# A nanobody on a TonB C-terminal domain: reading the interface residue by residue

## The target and its site

The target was a TonB C-terminal domain-containing protein from Alistipes. In well-studied relatives, this kind of domain helps pass energy from the inner membrane to transporters in the outer membrane.

Target sequence: MKEDLPFVSAETLPRFQGQDLNGFRKWVQERIAPSKIVPGSGIPGRVVVSFVIDTTGRLTQIRILQSPDRSLSDEVVRVLKQSPRWEPGRQFDRKVPVKFCIPVDFRQRQQPTKQDRNRD

The binder was a nanobody, numbered here straight along its chain.

Starting binder sequence: EVQLVESGGGQVETGGSLRLSCQASGSTSSIFFMAWFRQRPGKEREFVATIRISTGSTTYGSSVKGRFTISRDNAKSTVYLQMNSLKPEDTAVYYCYAFAEDYASWGQGTQVTVSS

Here is the predicted structure of the unmutated complex.
């Protein structure tokens, strides 16, 4: 069975608790567990994840597109799986699946240290 | 962007107490949580304590639970770590951390030394 490809744009985009995609991104960031921050992944980086809001409003088809470290992307996936239902997208009065992509930033900025300055 | 400045480190005897401060400045309204990490000699940085800004909810690493308390002062954008019943194994550089909308920030660290 071949499923329809999700839309990347629609007349009416899915809504998350009355909010747009950036509101959802903040909802995700609010739920990141602090104990999952891994200092060794201190290379500046972001997790980039795609997902589909299906015709019933469920968040599905989670795919990690970019990750500085598996522990961070696993945490993002965990939070995404907790998403309540969305209002689905619509095209020509039909509910349609819509694909989204969001970044979650774990980029680090440290104050200068002895190792970040001229070394003896 | 958010800058973090730690203070309050020093030397103390076993069983003693210290209070660390971390003052945040800049775009502080975008912070989701603040936390303390530490790096013991020869070890990787490890989680110590966190406070979630929206709720005030706190979480602690197992080695410090019951001895350390994280708190904050919203008026000054400052987070504190009260460290009681200190042990030599608490000797480390303590780092403040902020997780915000478009970035994470680390402070430069403050040394805590617990002598026998």
């Amino acid at each position: 069975m071949k499923e329809d490809l999700p839309f990347v744009s629609a007349e009416t985009l899915p809504r998350f608790q009355g909010q747009d995609l950036n509101g959802f991104r903040k909802w995700v960031q609010e739920r990141i567990a602090p104990s999952k921050i891994v200092p060794g992944s201190g290379i500046p980086g972001r997790v980039v994840v795609s997902f589909v809001i299906d015709t019933t409003g469920r968040l599905t088809q989670i795919r990690i597109l970019q990750s500085p470290d598996r522990s961070l992307s696993d945490e993002v996936v965990r939070v995404l799986k907790q998403s309540p239902r969305w209002e689905p997208g619509r095209q020509f009065d039909r509910k349609v699946p819509v694909k989204f992509c969001i970044p979650v930033d774990f980029r680090q900025r440290q104050q200068p240290t002895k190792q970040d300055r001229n070394r003896d | 962007e958010v800058q973090l400045v730690e203070s309050g480190g020093g030397q103390v005897e076993t069983g003693g107490s210290l209070r660390l401060s971390c003052q945040a400045s800049g775009s502080t309204s975008s912070i989701f949580f603040m936390a303390w990490f530490r790096q013991r000699p020869g070890k990787e940085r490890e989680f110590v304590a966190t406070i979630r800004i929206s709720t005030g909810s706190t979480t602690y690493g197992s080695s410090v639970k019951g001895r350390f308390t994280i708190s904050r002062d919203n008026a000054k954008s400052t987070v504190y770590l009260q460290m009681n019943s200190l042990k030599p194994e608490d000797t480390a550089v303590y780092y403040c951390y902020a997780f915000a909308e478009d970035y994470a920030s680390w402070g430069q660290g403050t040394q805590v030394t617990v002598s026998s």

Both the structures and the verdicts on whether a replacement helped, hurt or left binding alone came from computation, not measurement. Whether any of these designs truly binds is unknown.

The site had two faces. One was a helical stretch and its turn, running from the target's K26 through Q29, E30 and P34 to I37. The other was a strand, V104 to R107, with a loop after it. In the starting model, the binder's F32 (CDR1) lay against the target's K26, Q29 and E30, its F33 against P34 and I37, and its F99 (CDR3) bridged Q29, I32 and F106.

## CDR2 and CDR3 along the helix

The first step was a single CDR2 replacement, R52Y. It ranked far worse than the starting design, which stayed the incumbent. The side chain of R52 had hydrogen-bonded to the backbone of the target's E30 and I32; Y52 had no reliable modelled position. Tyrosine can also hydrogen-bond, so the contacts alone did not explain so large a drop.

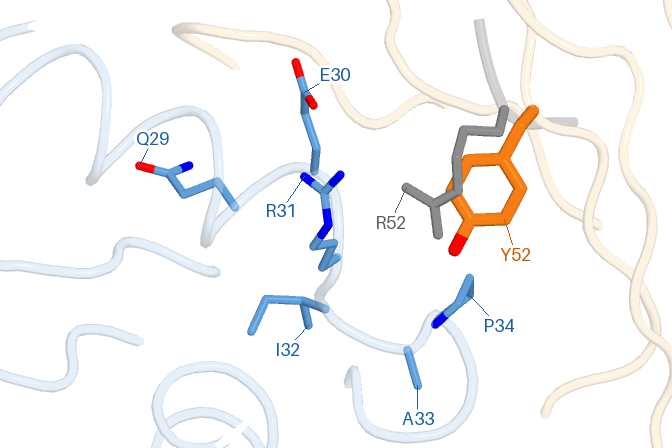
R52Y, with the old side chain in gray, the new one in orange and target residues Q29, E30, R31, I32, A33 and P34 in blue. Throughout, dashed lines are the polar contacts of just the one model drawn; the description keeps to bonds found in a majority of the models.

The next step paired T55S in CDR2 with D102G in CDR3. Computed binding went down sharply, and the incumbent held. T55 had made no steady contact, while D102 had formed a salt bridge with the target's R25, despite sitting near the like-charged D105. Glycine has no side chain with which to replace that bridge, a likely part of the loss, though the pair was never split.

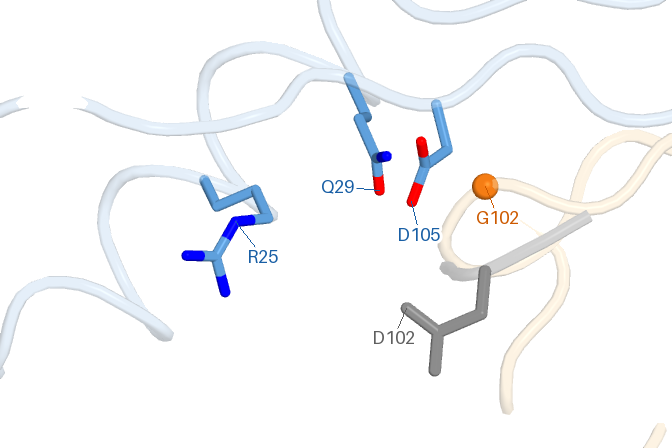
D102G, shown with target residues R25, Q29 and D105.

Then came S54W, alone, in CDR2. By the score it was far inferior, so S54 was kept. The small serine had hydrogen-bonded to the target's E30; the tryptophan could not be placed with confidence. Its bulk was probably too much for a spot that had held so small a residue.

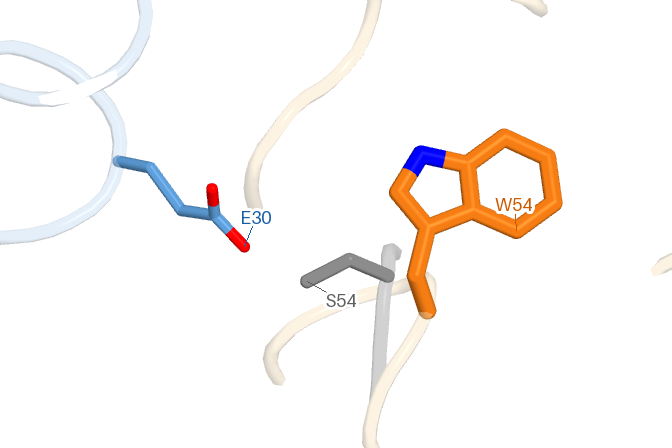
S54W, shown with target residue E30.

## Around P34 and I37

The fourth step combined T50S in CDR2 with S105F in CDR3. It ranked level with the incumbent, and neither replacement was carried forward. S50 still touched the target's P34, as T50 had, and F105 gained a contact with R109. Elsewhere, D102 picked up a hydrogen bond to the target's Q29, while F99 lost I32 and E101 lost its backbone hydrogen bond to Q29. Such gains and losses may roughly have cancelled.

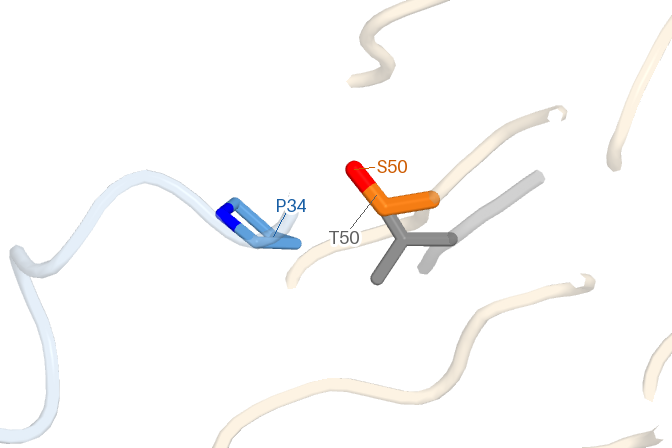
T50S, shown with target residue P34.

Y97V, a lone CDR3 replacement, followed. The variant ranked far worse, and Y97 stayed. That tyrosine had rested against the target's I37, and the valine had no dependable pose. Valine is smaller and lacks the aromatic ring, so it probably offered I37 too little surface.

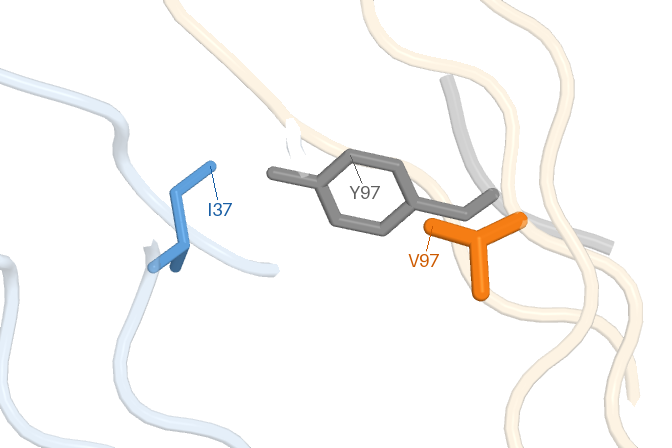
Y97V, shown with target residue I37.

## CDR3 beside the strand

Three replacements went in together next: R52Y and T55S in CDR2, and F99Y in CDR3. This variant was superior by the score and became the new incumbent, carrying all three. Y99 kept the contacts F99 had made with the target's Q29, I32 and F106, and its side chain added hydrogen bonds to Q29 and to the backbone of D105. Y52 kept a hydrogen bond to the backbone of I32, whereas S54 lost its bond to E30. The added hydroxyl on residue 99 plausibly helped, but the trio was not separated. R52Y had failed alone, so the gain needed at least one of its companions.

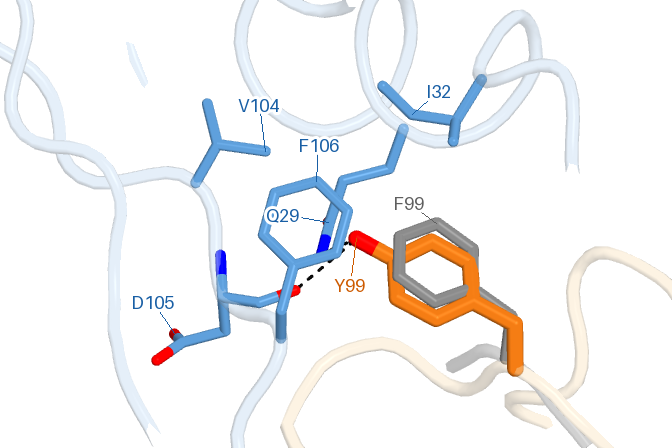
F99Y, shown with target residues Q29, I32, V104, D105 and F106.

With those in place, A104Q was tried by itself in CDR3. Computed binding went up, and Q104 joined the incumbent. A104 had met the strand only through its backbone, pairing with the target's R107 and R109. Q104 kept the R107 pairing and lost the one with R109, but its side chain packed against F106 and hydrogen-bonded to that residue's backbone. The longer, polar side chain probably gave the strand more to hold.

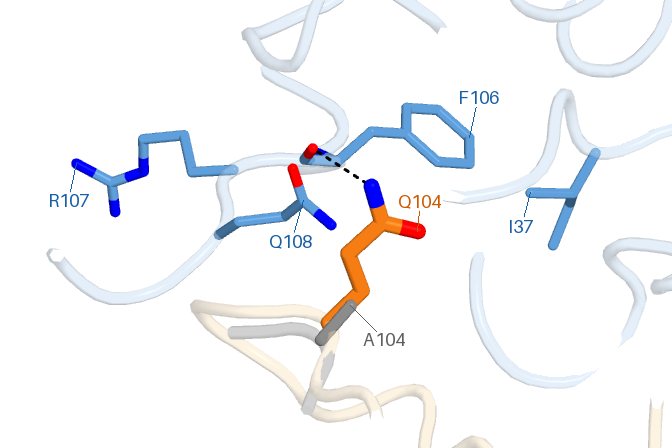
A104Q, shown with target residues I37, F106, R107 and Q108.

## CDR1 on the helix, and back to the strand

The following step made F32R and F33V in CDR1 and D102Q in CDR3. It ranked far worse, leaving the incumbent untouched. F32 had covered the target's K26, Q29 and E30; in the variant the binder sat differently, with R32 in a salt bridge to the target's D69 and close to the like-charged R70. V33 touched only I37, and Q102 found no steady partner. Losing two aromatic rings from the helix probably contributed, although three changes were mixed here.

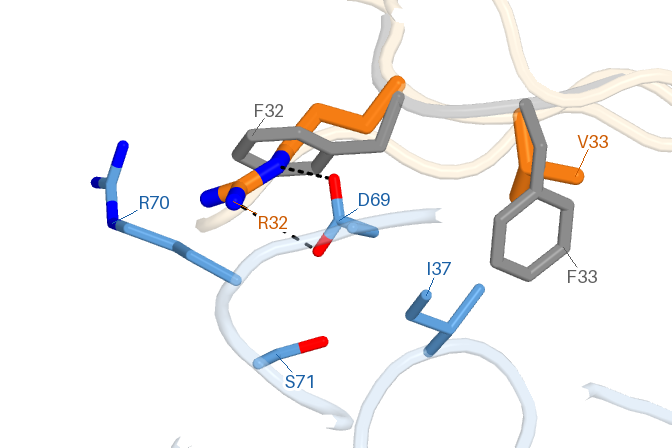
F32R and F33V, with the old binder laid onto the new pose and target residues I37, D69, R70 and S71.

D102Q returned, this time with Q104L, both in CDR3. The pair ranked better and was carried forward. D102 had sat near the target's like-charged D105; the uncharged Q102 packed against D105 and R107. L104 reached both I37 and F106, where Q104 had packed only on F106, and the backbone pairing with R107 remained. The binder shifted slightly in the model: E101 lost its salt bridges with R25 and K26, while A35 and Y97 gained P34 and Y52 gained E30. Relief of the charge clash and a greasier residue 104 are both reasonable explanations, and the step could not tell them apart.

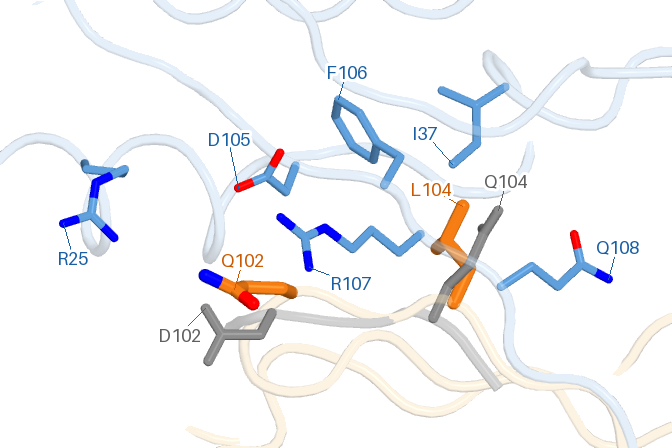
Q104L and D102Q, shown with target residues R25, I37, D105, F106, R107 and Q108.

Next, F32Y, Y52M and Y97P were introduced at once, across all three CDRs. By the score the result was far inferior, and none was kept. F32 had covered K26, Q29 and E30 of the target, Y52 had packed on E30 and R31 while hydrogen-bonding to the I32 backbone, and Y97 had touched P34 and V38. No new side chain had a trustworthy position. Methionine and proline both gave up an aromatic ring, a probable cost, but the share owed to F32Y is unknown.

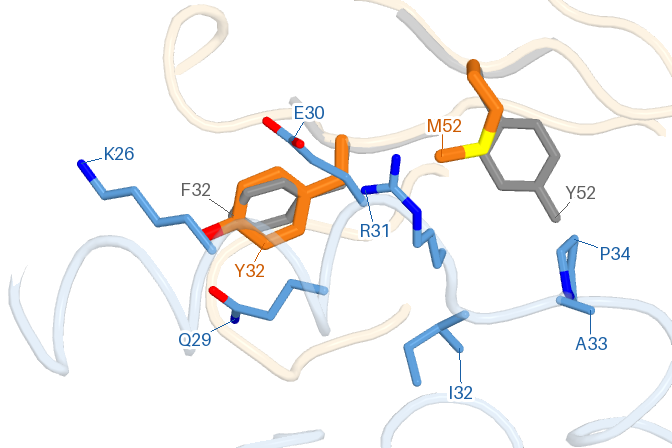
Y52M and F32Y, laid onto the earlier design's pose, with target residues K26, Q29, E30, R31, I32, A33 and P34.

Another triple step brought F33H and A35I in CDR1 and E101D in CDR3. Computed binding fell a long way, so the incumbent stood. F33 had packed on the target's I32 and P34, A35 on P34, and the backbone of E101 had hydrogen-bonded to Q29. The new residues lacked a confident pose. A more polar ring at 33 may have suited that greasy patch poorly, but no single change can be blamed.

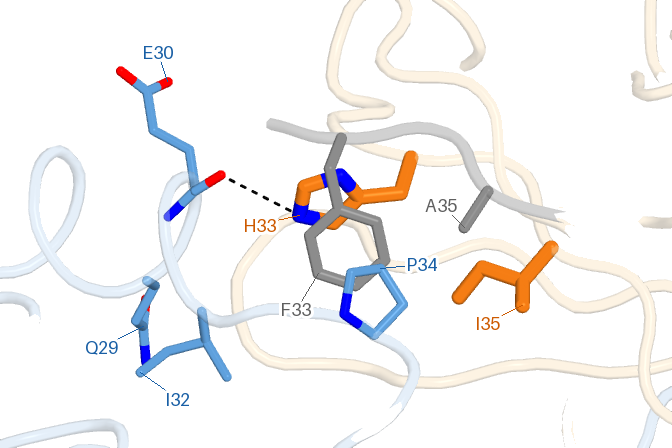
F33H and A35I, shown with target residues Q29, E30, I32 and P34.

## The CDR3 tip and its neighbors

E101A and L104F were then made together. The variant ranked far worse and was dropped. A101 kept the backbone hydrogen bond to the target's Q29, while F104 held F106, added R107 and Q108, and lost I37. The pose shifted, and F32, A35 and Y52 lost their contacts with K26, P34 and E30 respectively. The larger ring at 104 may have pushed the binder off the helix.

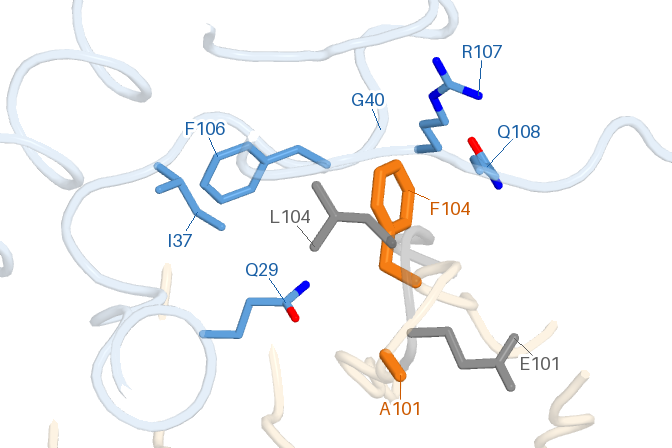
L104F and E101A, shown with target residues Q29, I37, G40, F106, R107 and Q108.

L104F came back alongside Y103Q. This too was far inferior by the score, and both original residues remained. Y103 had lain against the target's R107, and L104 against I37 and F106; neither replacement could be placed reliably. Loss of the ring at 103 is one plausible cause, the bulk at 104 another.

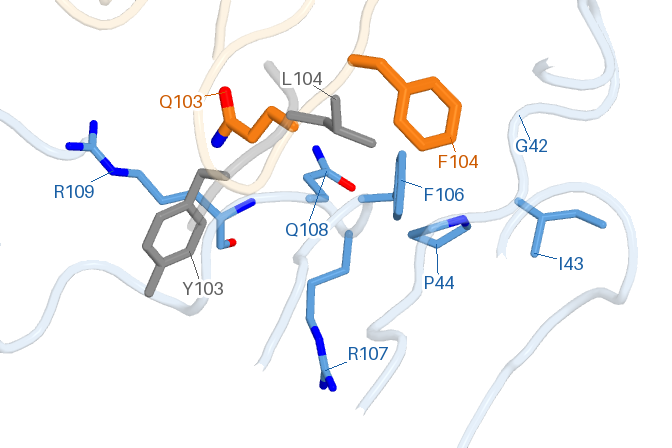
L104F and Y103Q, shown with target residues G42, I43, P44, F106, R107, Q108 and R109.

F32I stood alone in the next step, in CDR1. It ranked far worse, and F32 was retained. The isoleucine touched only the target's E30, having let go of K26 and Q29. Nearby, F33 and F37 changed partners and A35 lost P34. A flat aromatic ring probably covered this part of the helix better than a smaller, branched chain.

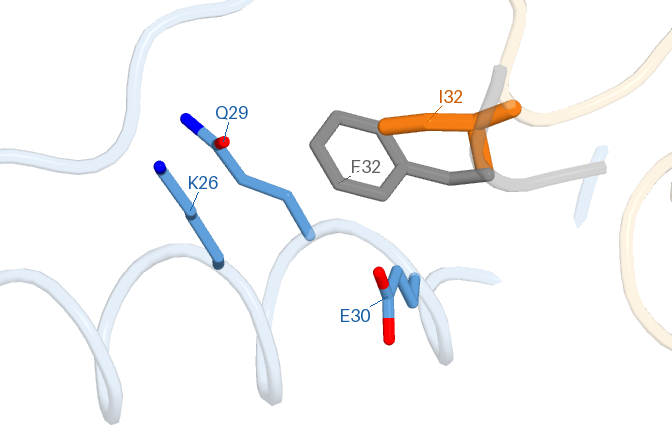
F32I, shown with target residues K26, Q29 and E30.

Y103H, also single, tested the CDR3 tip. Computed binding dropped heavily, and the tyrosine stayed. H103 moved from the target's R107 to R109. E101 regained a salt bridge with R25, yet A35 and Y97 lost P34 and Y52 lost E30. Histidine's smaller ring may have been a poorer partner for R107.

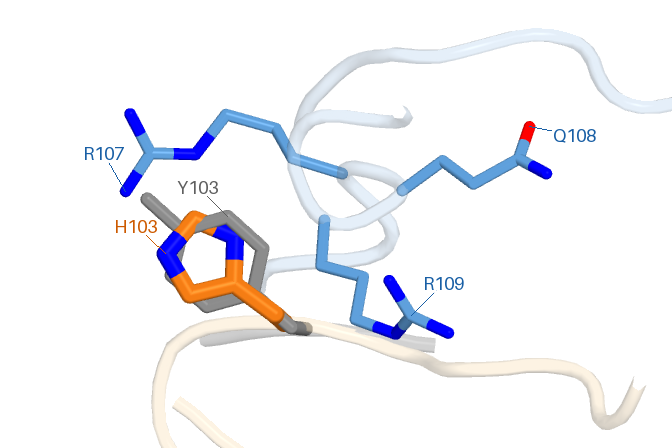
Y103H, shown with target residues R107, Q108 and R109.

S54D in CDR2 was paired with L104I in CDR3. The pair ranked far worse, with no change to the incumbent. S54 had packed on the target's E30, so an aspartate there would have set two negative charges close together, a likely penalty. Neither new side chain was confidently placed, and the effect of L104I could not be isolated.

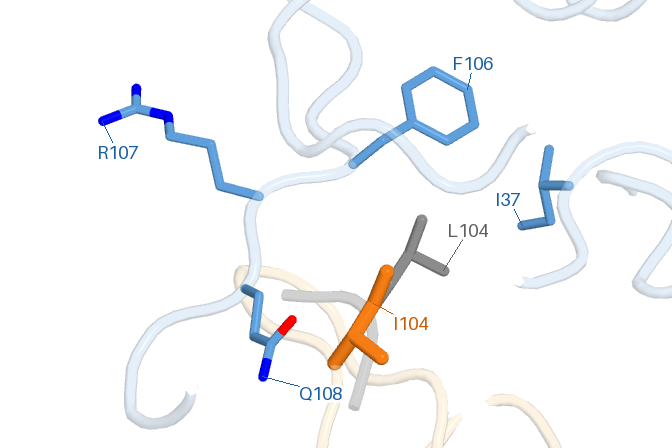
L104I, shown with target residues I37, F106, R107 and Q108.

Y52H and L104F formed the next pair. Again the score put the variant far behind, and the incumbent survived. Y52 had packed on the target's E30 and R31 and bonded to the I32 backbone; L104 had spanned I37 and F106. With no reliable pose for either newcomer, the contacts could not show which replacement did the harm.

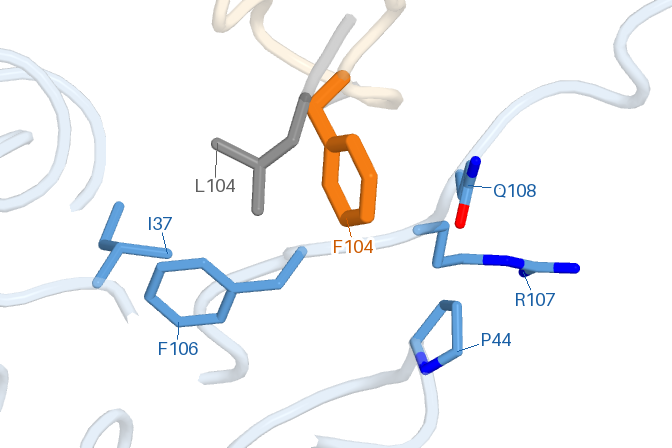
L104F, shown with target residues I37, P44, F106, R107 and Q108.

The last step joined T50V in CDR2 to Y99S and Q102D in CDR3. It was far inferior by the score, and nothing was adopted. Y99 had supplied packing and hydrogen bonds to both faces of the site, which a small serine could hardly match, and Q102D put a negative charge back near the target's D105. Either could have hurt; the model placed none of the three with confidence.

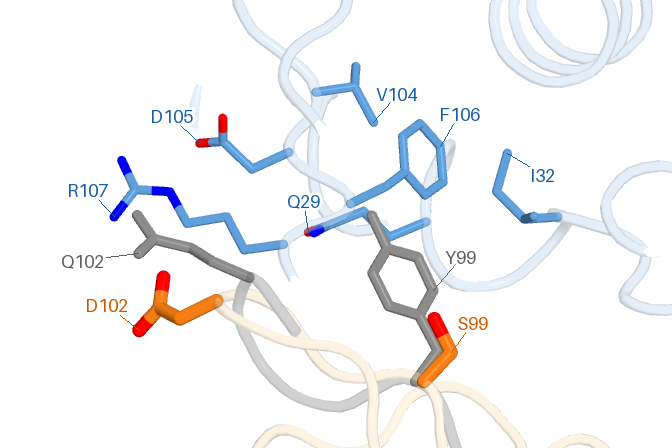
Y99S and Q102D, laid onto the earlier design's pose, with target residues Q29, I32, V104, D105, F106 and R107.

## The design left standing

The best design overall was the one carrying R52Y, T55S, F99Y, D102Q and A104L, the last reached by way of glutamine. It ranked far better than the starting binder.

Final binder sequence: EVQLVESGGGQVETGGSLRLSCQASGSTSSIFFMAWFRQRPGKEREFVATIYISSGSTTYGSSVKGRFTISRDNAKSTVYLQMNSLKPEDTAVYYCYAYAEQYLSWGQGTQVTVSS

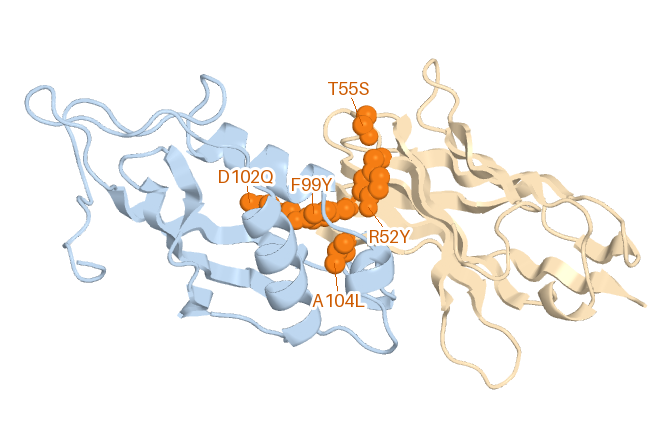
The whole final complex, target pale blue and binder pale orange, with the side chains that differ from the start as orange spheres.

## What this target wants from a binder

The predictions favored aromatic cover on the helix. F32 over the target's K26, Q29 and E30 had the clearest support, since isoleucine alone failed there. Y97, near P34 and I37, also looked important: valine alone was far worse. F33 probably belonged with them, though it was only changed in company.

Between helix and strand, they favored a tyrosine at 99, able to pack and hydrogen-bond at once, and a tyrosine at 103 beside R107. At 104, a side chain that met F106 beat alanine, and leucine, which also reached I37, sat in the best design; phenylalanine and isoleucine appeared only in failing combinations.

At 102, an uncharged glutamine near D105 looked better than aspartate, if the rest of the binder held its place. At 54, the advice was to stay small and avoid both bulk and, more tentatively, negative charge beside E30. Y52 worked only in the right company: the same replacement failed in the starting design, a reminder that a residue's value depended on its neighbors.